# Reading the interface of a minibinder against a Burkholderia DUF4242 protein

A tryptophan on one of the target's strands offers a binder both a broad aromatic face and a ring NH that can donate a hydrogen bond. It belongs to a DUF4242 domain-containing protein from Burkholderia, paired here with a 93-residue minibinder. All structures and outcomes below are computed, and none has been measured at the bench.

Target sequence: MNETRAWPSGNGKPVCMLRFDHAECAALTGIPFEKGVDDLDEYFAGVLVDDRVGPMQFMYYLNAPIKGVVVSVDSWVKTAHAVEVVKTRFGLAASDLYWVTSIE

Starting binder: MSAKERRKKLVRLVKEIKELIKELDAVAGKSEEKEKEIAREIIAKVLEAAGIKGLDNKAKSVLLVYFNAASLVANNGQVLEEPKKRFLRLIRQ

Here is the predicted structure of the unmutated complex.
């Protein structure tokens, strides 16, 4: 049975990857991360609901070759808007991100 | 291809990528050319997986992590714009 959480609805999309592990991101956001496992790997995940963007999912795969938290939103949210909200809400600089997923 | 078959293919590709990451770690510091060759193989498999229709957000997220990690090894600490654009178009379908 899948746990019911405020996940992005529809076919959610990643918008950026933060240069943090899950513990650093939990401290940054104040949200709890929960451990899970799926058919791909073990992970830590948390969700924060923002009144401008809606649900924001923070995902960290435990055995990833680099430390990075992927931030995802509902597919209808504009990527640039979501990234701006993440950066301003959490006081992040561009150097705190590996990259954003927008296509120029 | 059925959704079940697409998921089995994704799981297989991710398993193969994880084995390549272990192989990359095993040769780290021994041969720059072998490291880059393995990293390019990881990228190729990531792109194959990204082309699978119906990926959920968790699948997209894990592929993004693998793409970034392998790209940094393959390209001297950089993620090249053209491969990045190609990957992103695939996962946004």
């Amino acid at each position: 049975m899948n746990e019911t959480r405020a996940w992005p609805s529809g076919n959610g999309k990643p918008v950026c990857m933060l240069r943090f592990d899950h513990a650093e991101c939990a401290a940054l956001t104040g949200i709890p991360f929960e451990k899970g496992v799926d058919d791909l790997d073990e992970y830590f995940a948390g969700v924060l609901v923002d009144d401008r963007v809606g649900p924001m999912q923070f995902m960290y795969y435990l055995n990833a070759p680099i430390k990075g938290v992927v931030v995802s939103v509902d597919s209808w949210v504009k990527t640039a808007h979501a990234v701006e909200v993440v950066k301003t809400r959490f006081g992040l600089a561009a150097s705190d991100l590996y990259w954003v997923t927008s296509i120029e | 291809m059925s959704a079940k078959e697409r998921r089995k293919k994704l799981v297989r590709l991710v398993k193969e990528i994880k084995e390549l990451i272990k192989e990359l770690d095993a040769v780290a510091g021994k041969s720059e050319e072998k490291e880059k060759e393995i990293a390019r193989e990881i990228i190729a498999k990531v792109l194959e997986a990204a082309g699978i229709k119906g990926l959920d957000n968790k699948a997209k997220s894990v592929l993004l992590v693998y793409f970034n990690a392998a790209s940094l090894v393959a390209n001297n600490g950089q993620v090249l714009e053209e491969p990045k654009k190609r990957f992103l178009r695939l996962i946004r379908q």

At the start, binder helices 3 and 4 share that tryptophan, W99. Helix 3 also crosses the target's strands near V70 and Y61, while helix 1 lies along the target loop carrying D39 and L40. Each mutant is made from, and compared with, the working design, meaning the highest-ranked design so far.

## 1. What happens with D to S at position 56 and K to T at position 60?

The mutant ranks far lower, and neither swap is kept. Binder D56 sits in a loop with no lasting target contact, while K60, on helix 3, hydrogen-bonds to the backbone of target G12 and rests against P14. The mutant cannot be placed reliably on the target, so its contacts are unknown, and the loss cannot be assigned to either swap.

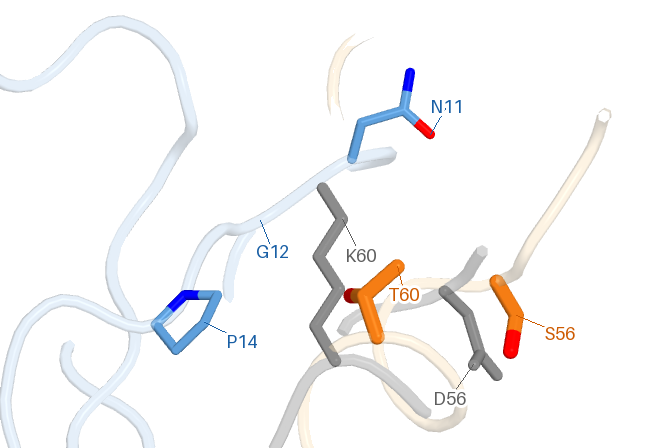
The swaps K to T at position 60 and D to S at position 56, with old side chains in gray, new ones in orange and target N11, G12 and P14 in blue. Only one of the repeated predictions is pictured each time, with dashes for its possible hydrogen bonds; a bond that most other predictions lack is treated as absent in the text.

## 2. How does R to V at position 7 fare?

It brings a large predicted loss, so R7 stays. This helix 1 arginine forms a salt bridge with target D39, which a short, uncharged valine cannot do. The charge pair may help anchor the helix, though the mutant yields no dependable complex in which to check this.

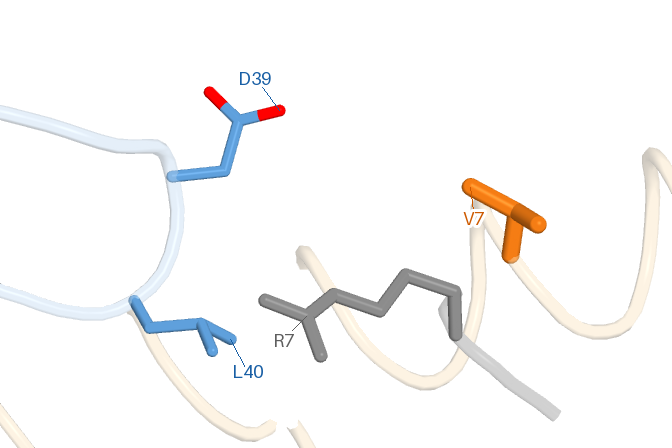
R to V at position 7, beside target D39 and L40.

## 3. What is the effect of S to Q at position 61?

The swap is predicted to be deleterious and is dropped. Binder S61, on helix 3, touches target V70. Glutamine keeps that contact, reaches target M59 and hydrogen-bonds to Q57 and S72, but binder K58 no longer lies against target Y43. The longer side chain may crowd this spot, at a cost that the new hydrogen bonds do not repay.

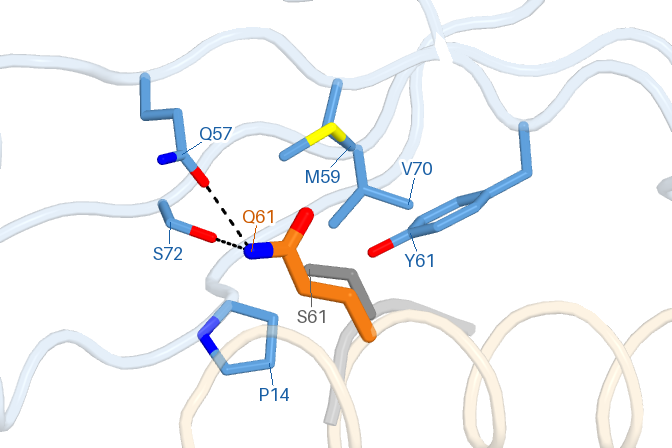
S to Q at position 61, among target Q57, M59, V70 and S72.

## 4. Where do V to R at position 11 and N to Q at position 57 leave the design?

The mutant scores far below the working design, which remains the starting sequence. Binder V11, on helix 1, contacts target D39, and binder N57, on helix 3, touches target G12 and hydrogen-bonds to S72. An arginine near an aspartate looks reasonable, but no trustworthy arrangement emerges for the mutant, so contacts cannot show which swap is responsible.

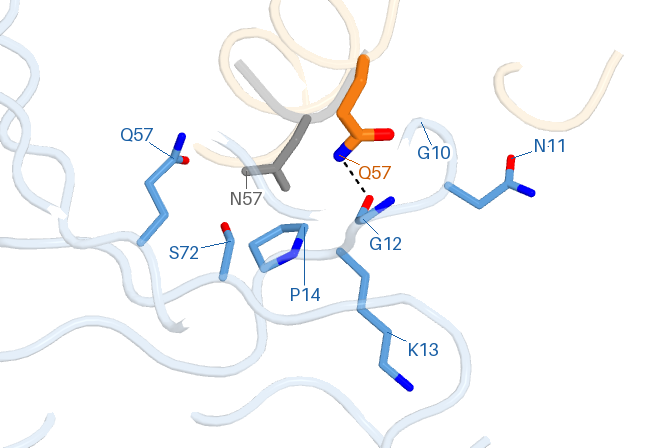
N to Q at position 57, near target G12, Q57 and S72.

## 5. What does L to E at position 88 do?

It gives a large predicted gain, and E88 enters the working design. On helix 4, leucine lies against target W99, T101 and I103. Glutamate keeps these neighbors, adds S102, and hydrogen-bonds to W99, T101 and the backbone of S102 and I103. This patch probably suits a carboxylate because it offers hydrogen-bond donors that leucine cannot use.

Elsewhere, binder K18 gains a salt bridge with target D41, binder S61 meets target M59, and binder R92 hydrogen-bonds to the backbone of target E104.

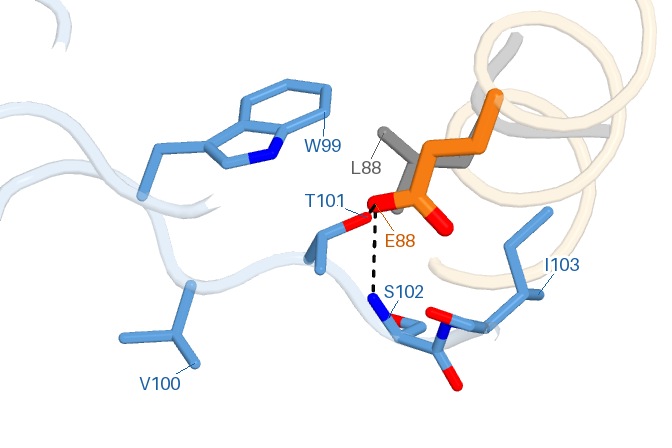
L to E at position 88, with target W99 through I103.

## 6. How does E to D at position 88 compare?

The mutant ranks lower, so E88 is retained. Aspartate still hydrogen-bonds to target T101 and S102 and touches I103, but it loses W99 altogether, along with the bond to the I103 backbone. The charge is unchanged and the side chain is one methylene shorter, which suggests that reach matters.

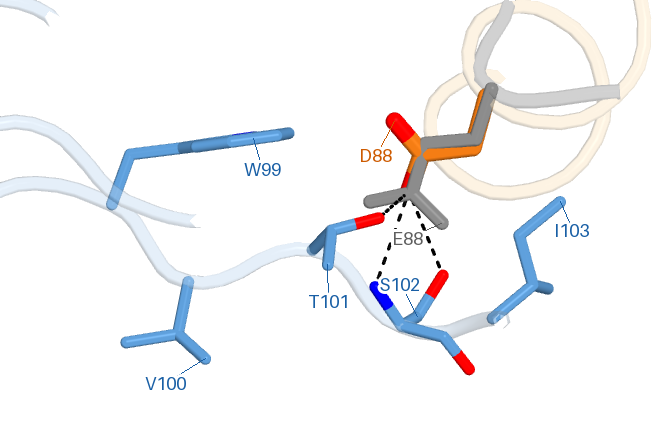
E to D at position 88, with target W99 through I103.

## 7. What follows from E to G at position 88?

A predicted loss follows, and the swap is set aside. Glycine only grazes target I103, and the glutamate's hydrogen bonds disappear. Among other shifts, binder K84 loses its bond to the backbone of target V100, while binder K58 gains one to target Y43 and binder L72 reaches target Y98. These additions apparently do not make up for the missing side chain.

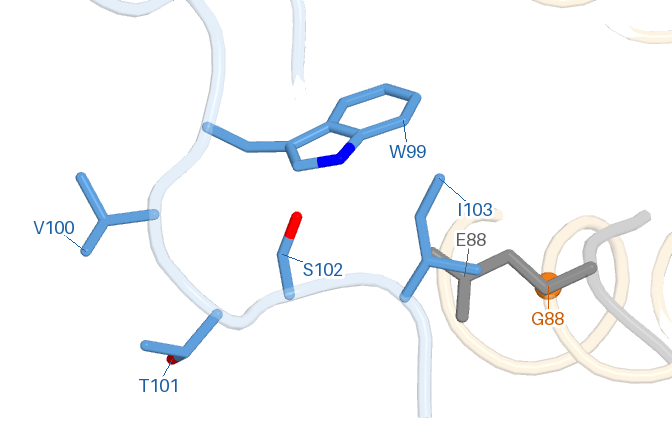
E to G at position 88, with target W99 through I103.

## 8. Where does E to N at position 88 rank?

It ranks far lower, leaving E88 in place. Asparagine touches only target I103 and forms no hydrogen bond to the target. Binder K84 also comes away from target W99, and binder K60 loses its bond to target G12. Lacking both reach and charge plausibly puts asparagine behind aspartate, but the contacts do not clearly explain why it costs more than glycine.

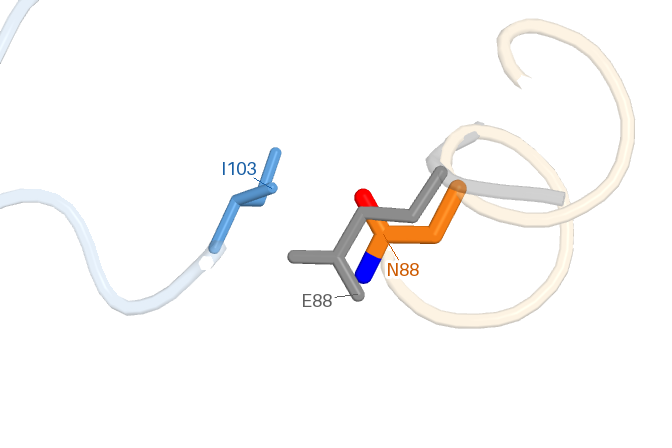
E to N at position 88 near target I103, with the earlier binder superposed on the mutant's pose.

## 9. What comes of K to R at position 18 with R to K at position 89?

The pair is predicted to be neutral and is not carried forward. On helix 1, R18 reproduces the lysine's salt bridge with target D41 and its hydrogen bond to the L40 backbone. On helix 4, K89 leans on target I103 as arginine does. Either long, positive side chain seems able to fill these roles.

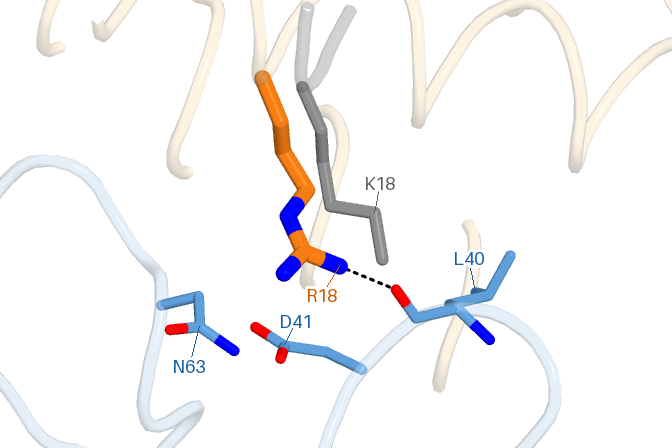
K to R at position 18, beside target L40, D41 and N63.

## 10. How does the design respond to V to L at position 62?

The swap is predicted to be beneficial, and L62 joins E88 in the working design. From helix 3, valine contacts target Y61, whereas leucine spans both Y61 and L40. Its extra carbon probably fills nonpolar space between them. Nearby, binder V65 meets target I66, and binder K58 trades its backbone hydrogen bond to target Y61 for a packing contact. A close approach of like charges, binder R92 and target K13, also disappears.

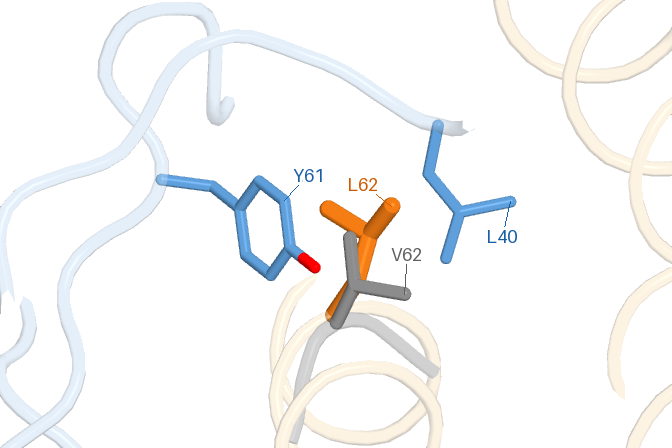
V to L at position 62, with target L40 and Y61.

## 11. What about L to V at position 64 with N to V at position 68?

This mutant scores above the working design and replaces it. Both positions lie on helix 3. V64 keeps the leucine's contacts with target V70 and W99 and adds P14, while V68 keeps the asparagine's contacts with target M17 and W99 and adds I66 and Y98. Compact nonpolar side chains seem to fit this largely hydrophobic surface, although neither swap can be credited alone.

Other contacts shift too: binder V65 moves from target I66 to M17, binder L72 reaches target Y98, binder K58 regains its backbone bond to target Y61, and binder E88 loses its bond to target T101.

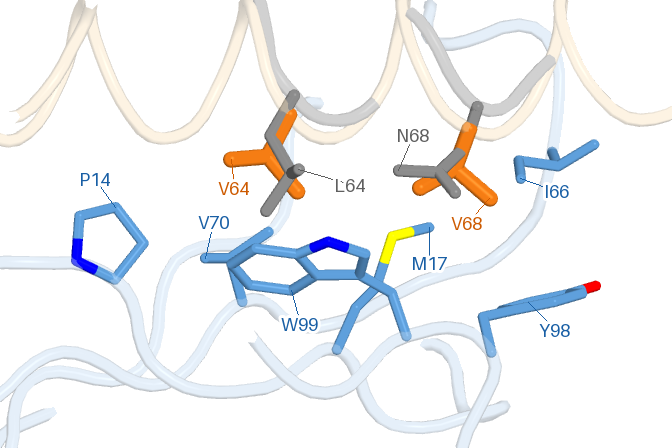
L to V at position 64 and N to V at position 68, among target P14, M17, I66, V70, Y98 and W99.

## 12. What does A to L at position 69 bring?

The mutant ranks about level, so A69 stays. Either residue on this part of helix 3 sits against target P65 and I66. Leucine finds no new partner, and binder V65, Y66 and V68 lose touch with target M17, P65 and I66, respectively, while binder R7 picks up target L40. The added bulk may simply redistribute the packing.

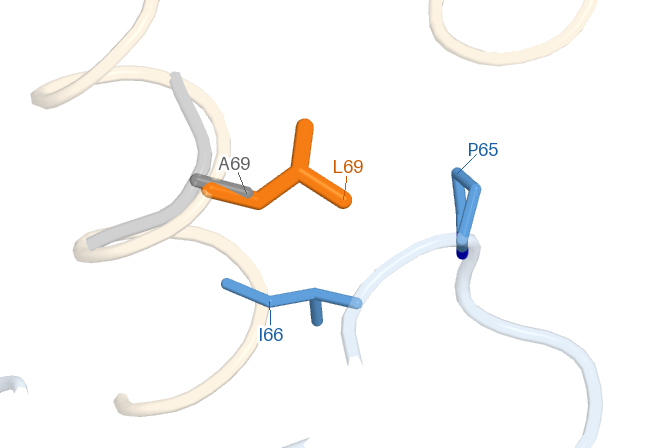
A to L at position 69, next to target P65 and I66.

## 13. How does K to L at position 60 turn out?

It is predicted to be neutral, and K60 remains. Leucine preserves the contact with target P14 but gives up the hydrogen bond to the G12 backbone. Binder R89 and I91 also part from target I103 and P14, respectively. The G12 bond thus looks dispensable in this design, so its absence alone is a doubtful explanation for the first mutant's large loss.

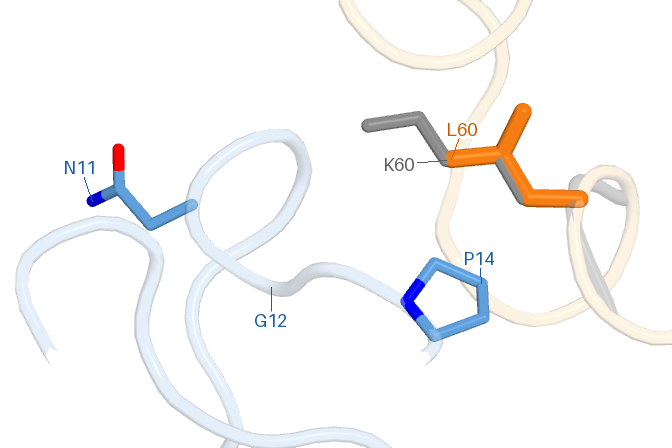
K to L at position 60, near target N11, G12 and P14.

## 14. What is predicted for R to H at position 89?

There is no clear gain or loss, and the working design keeps R89. Histidine rests against target I103 from helix 4 just as arginine does. Together with the earlier lysine mutant, this suggests that the contact tolerates several side-chain shapes.

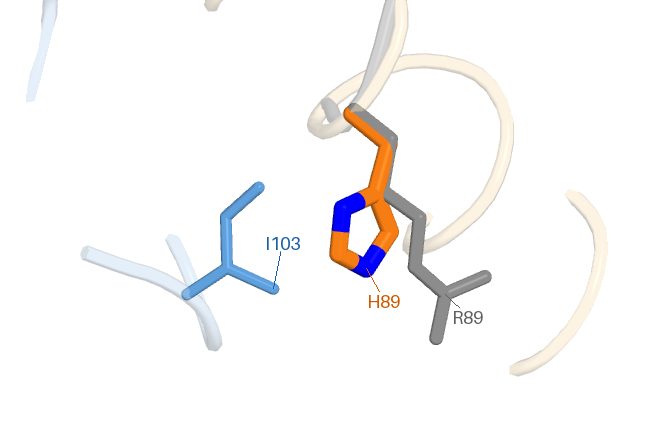
R to H at position 89, beside target I103.

## 15. Where does S to A at position 61 land?

It scores about even with the working design and is not adopted. Alanine matches the serine's contacts with target M59 and V70, although binder N57 loses its hydrogen bond to target S72. Since glutamine ranks lower at this position, small size appears to matter more than the hydroxyl.

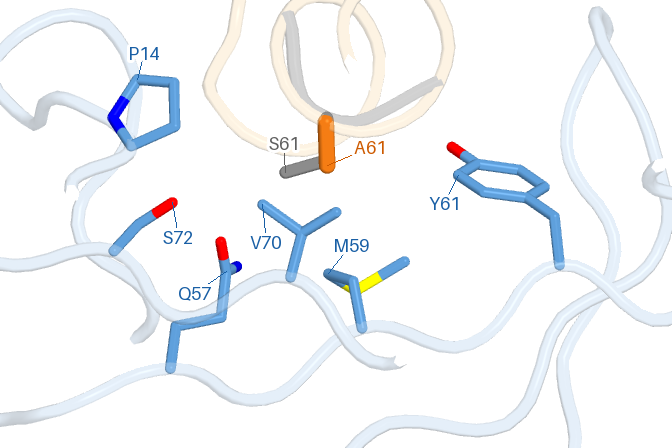
S to A at position 61, among target Q57, M59, V70 and S72.

## 16. What happens with Q to E at position 78?

The ranking is essentially unchanged, and Q78 stays. This binder loop position makes no persistent target contact with either residue, so the new charge probably has little to act on.

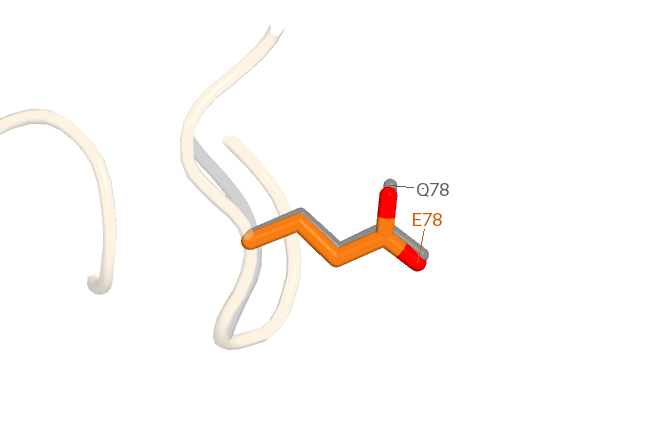
Q to E at position 78, with no target residue near enough to be drawn.

## What this target wants from a binder

The best design overall is mutant 11, which carries L62, V64, V68 and E88. It ranks far higher than the start, and its interface is predicted with confidence.

Final binder: MSAKERRKKLVRLVKEIKELIKELDAVAGKSEEKEKEIAREIIAKVLEAAGIKGLDNKAKSLLVVYFVAASLVANNGQVLEEPKKRFERLIRQ

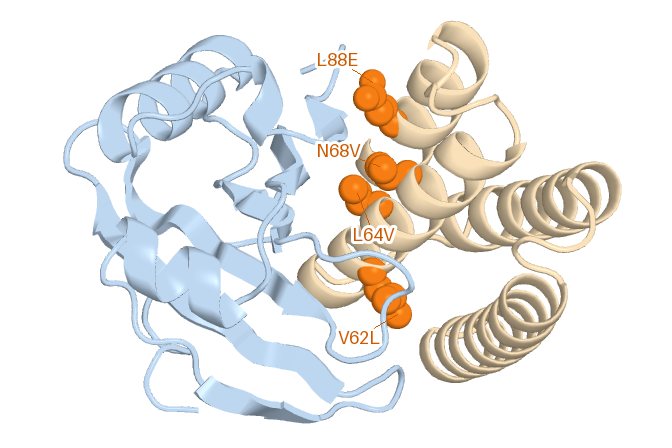
The whole final complex, with the target in pale blue, the binder in pale orange and the side chains that differ from the start as orange spheres.

The predictions most clearly favor glutamate at binder position 88, where it appears to have the length and charge to hydrogen-bond with both target W99 and the backbone around S102. Leucine, aspartate, glycine and asparagine all rank lower. Along helix 3, they favor nonpolar side chains sized to the surface: leucine at 62 against target L40 and Y61, and valines at 64 and 68, tested only as a pair, around target W99. Position 61 suits a small residue, serine or alanine, while extra bulk at 69 brings no predicted gain.

On helix 1, the favored design sets positive charges against the target's acidic loop, pairing binder R7 with target D39 and binder K18 with target D41. There is some latitude at binder positions 18, 60, 78 and 89. The predictions argue against valine at 7 and glutamine at 61, and against combining serine at 56 with threonine at 60, or arginine at 11 with glutamine at 57.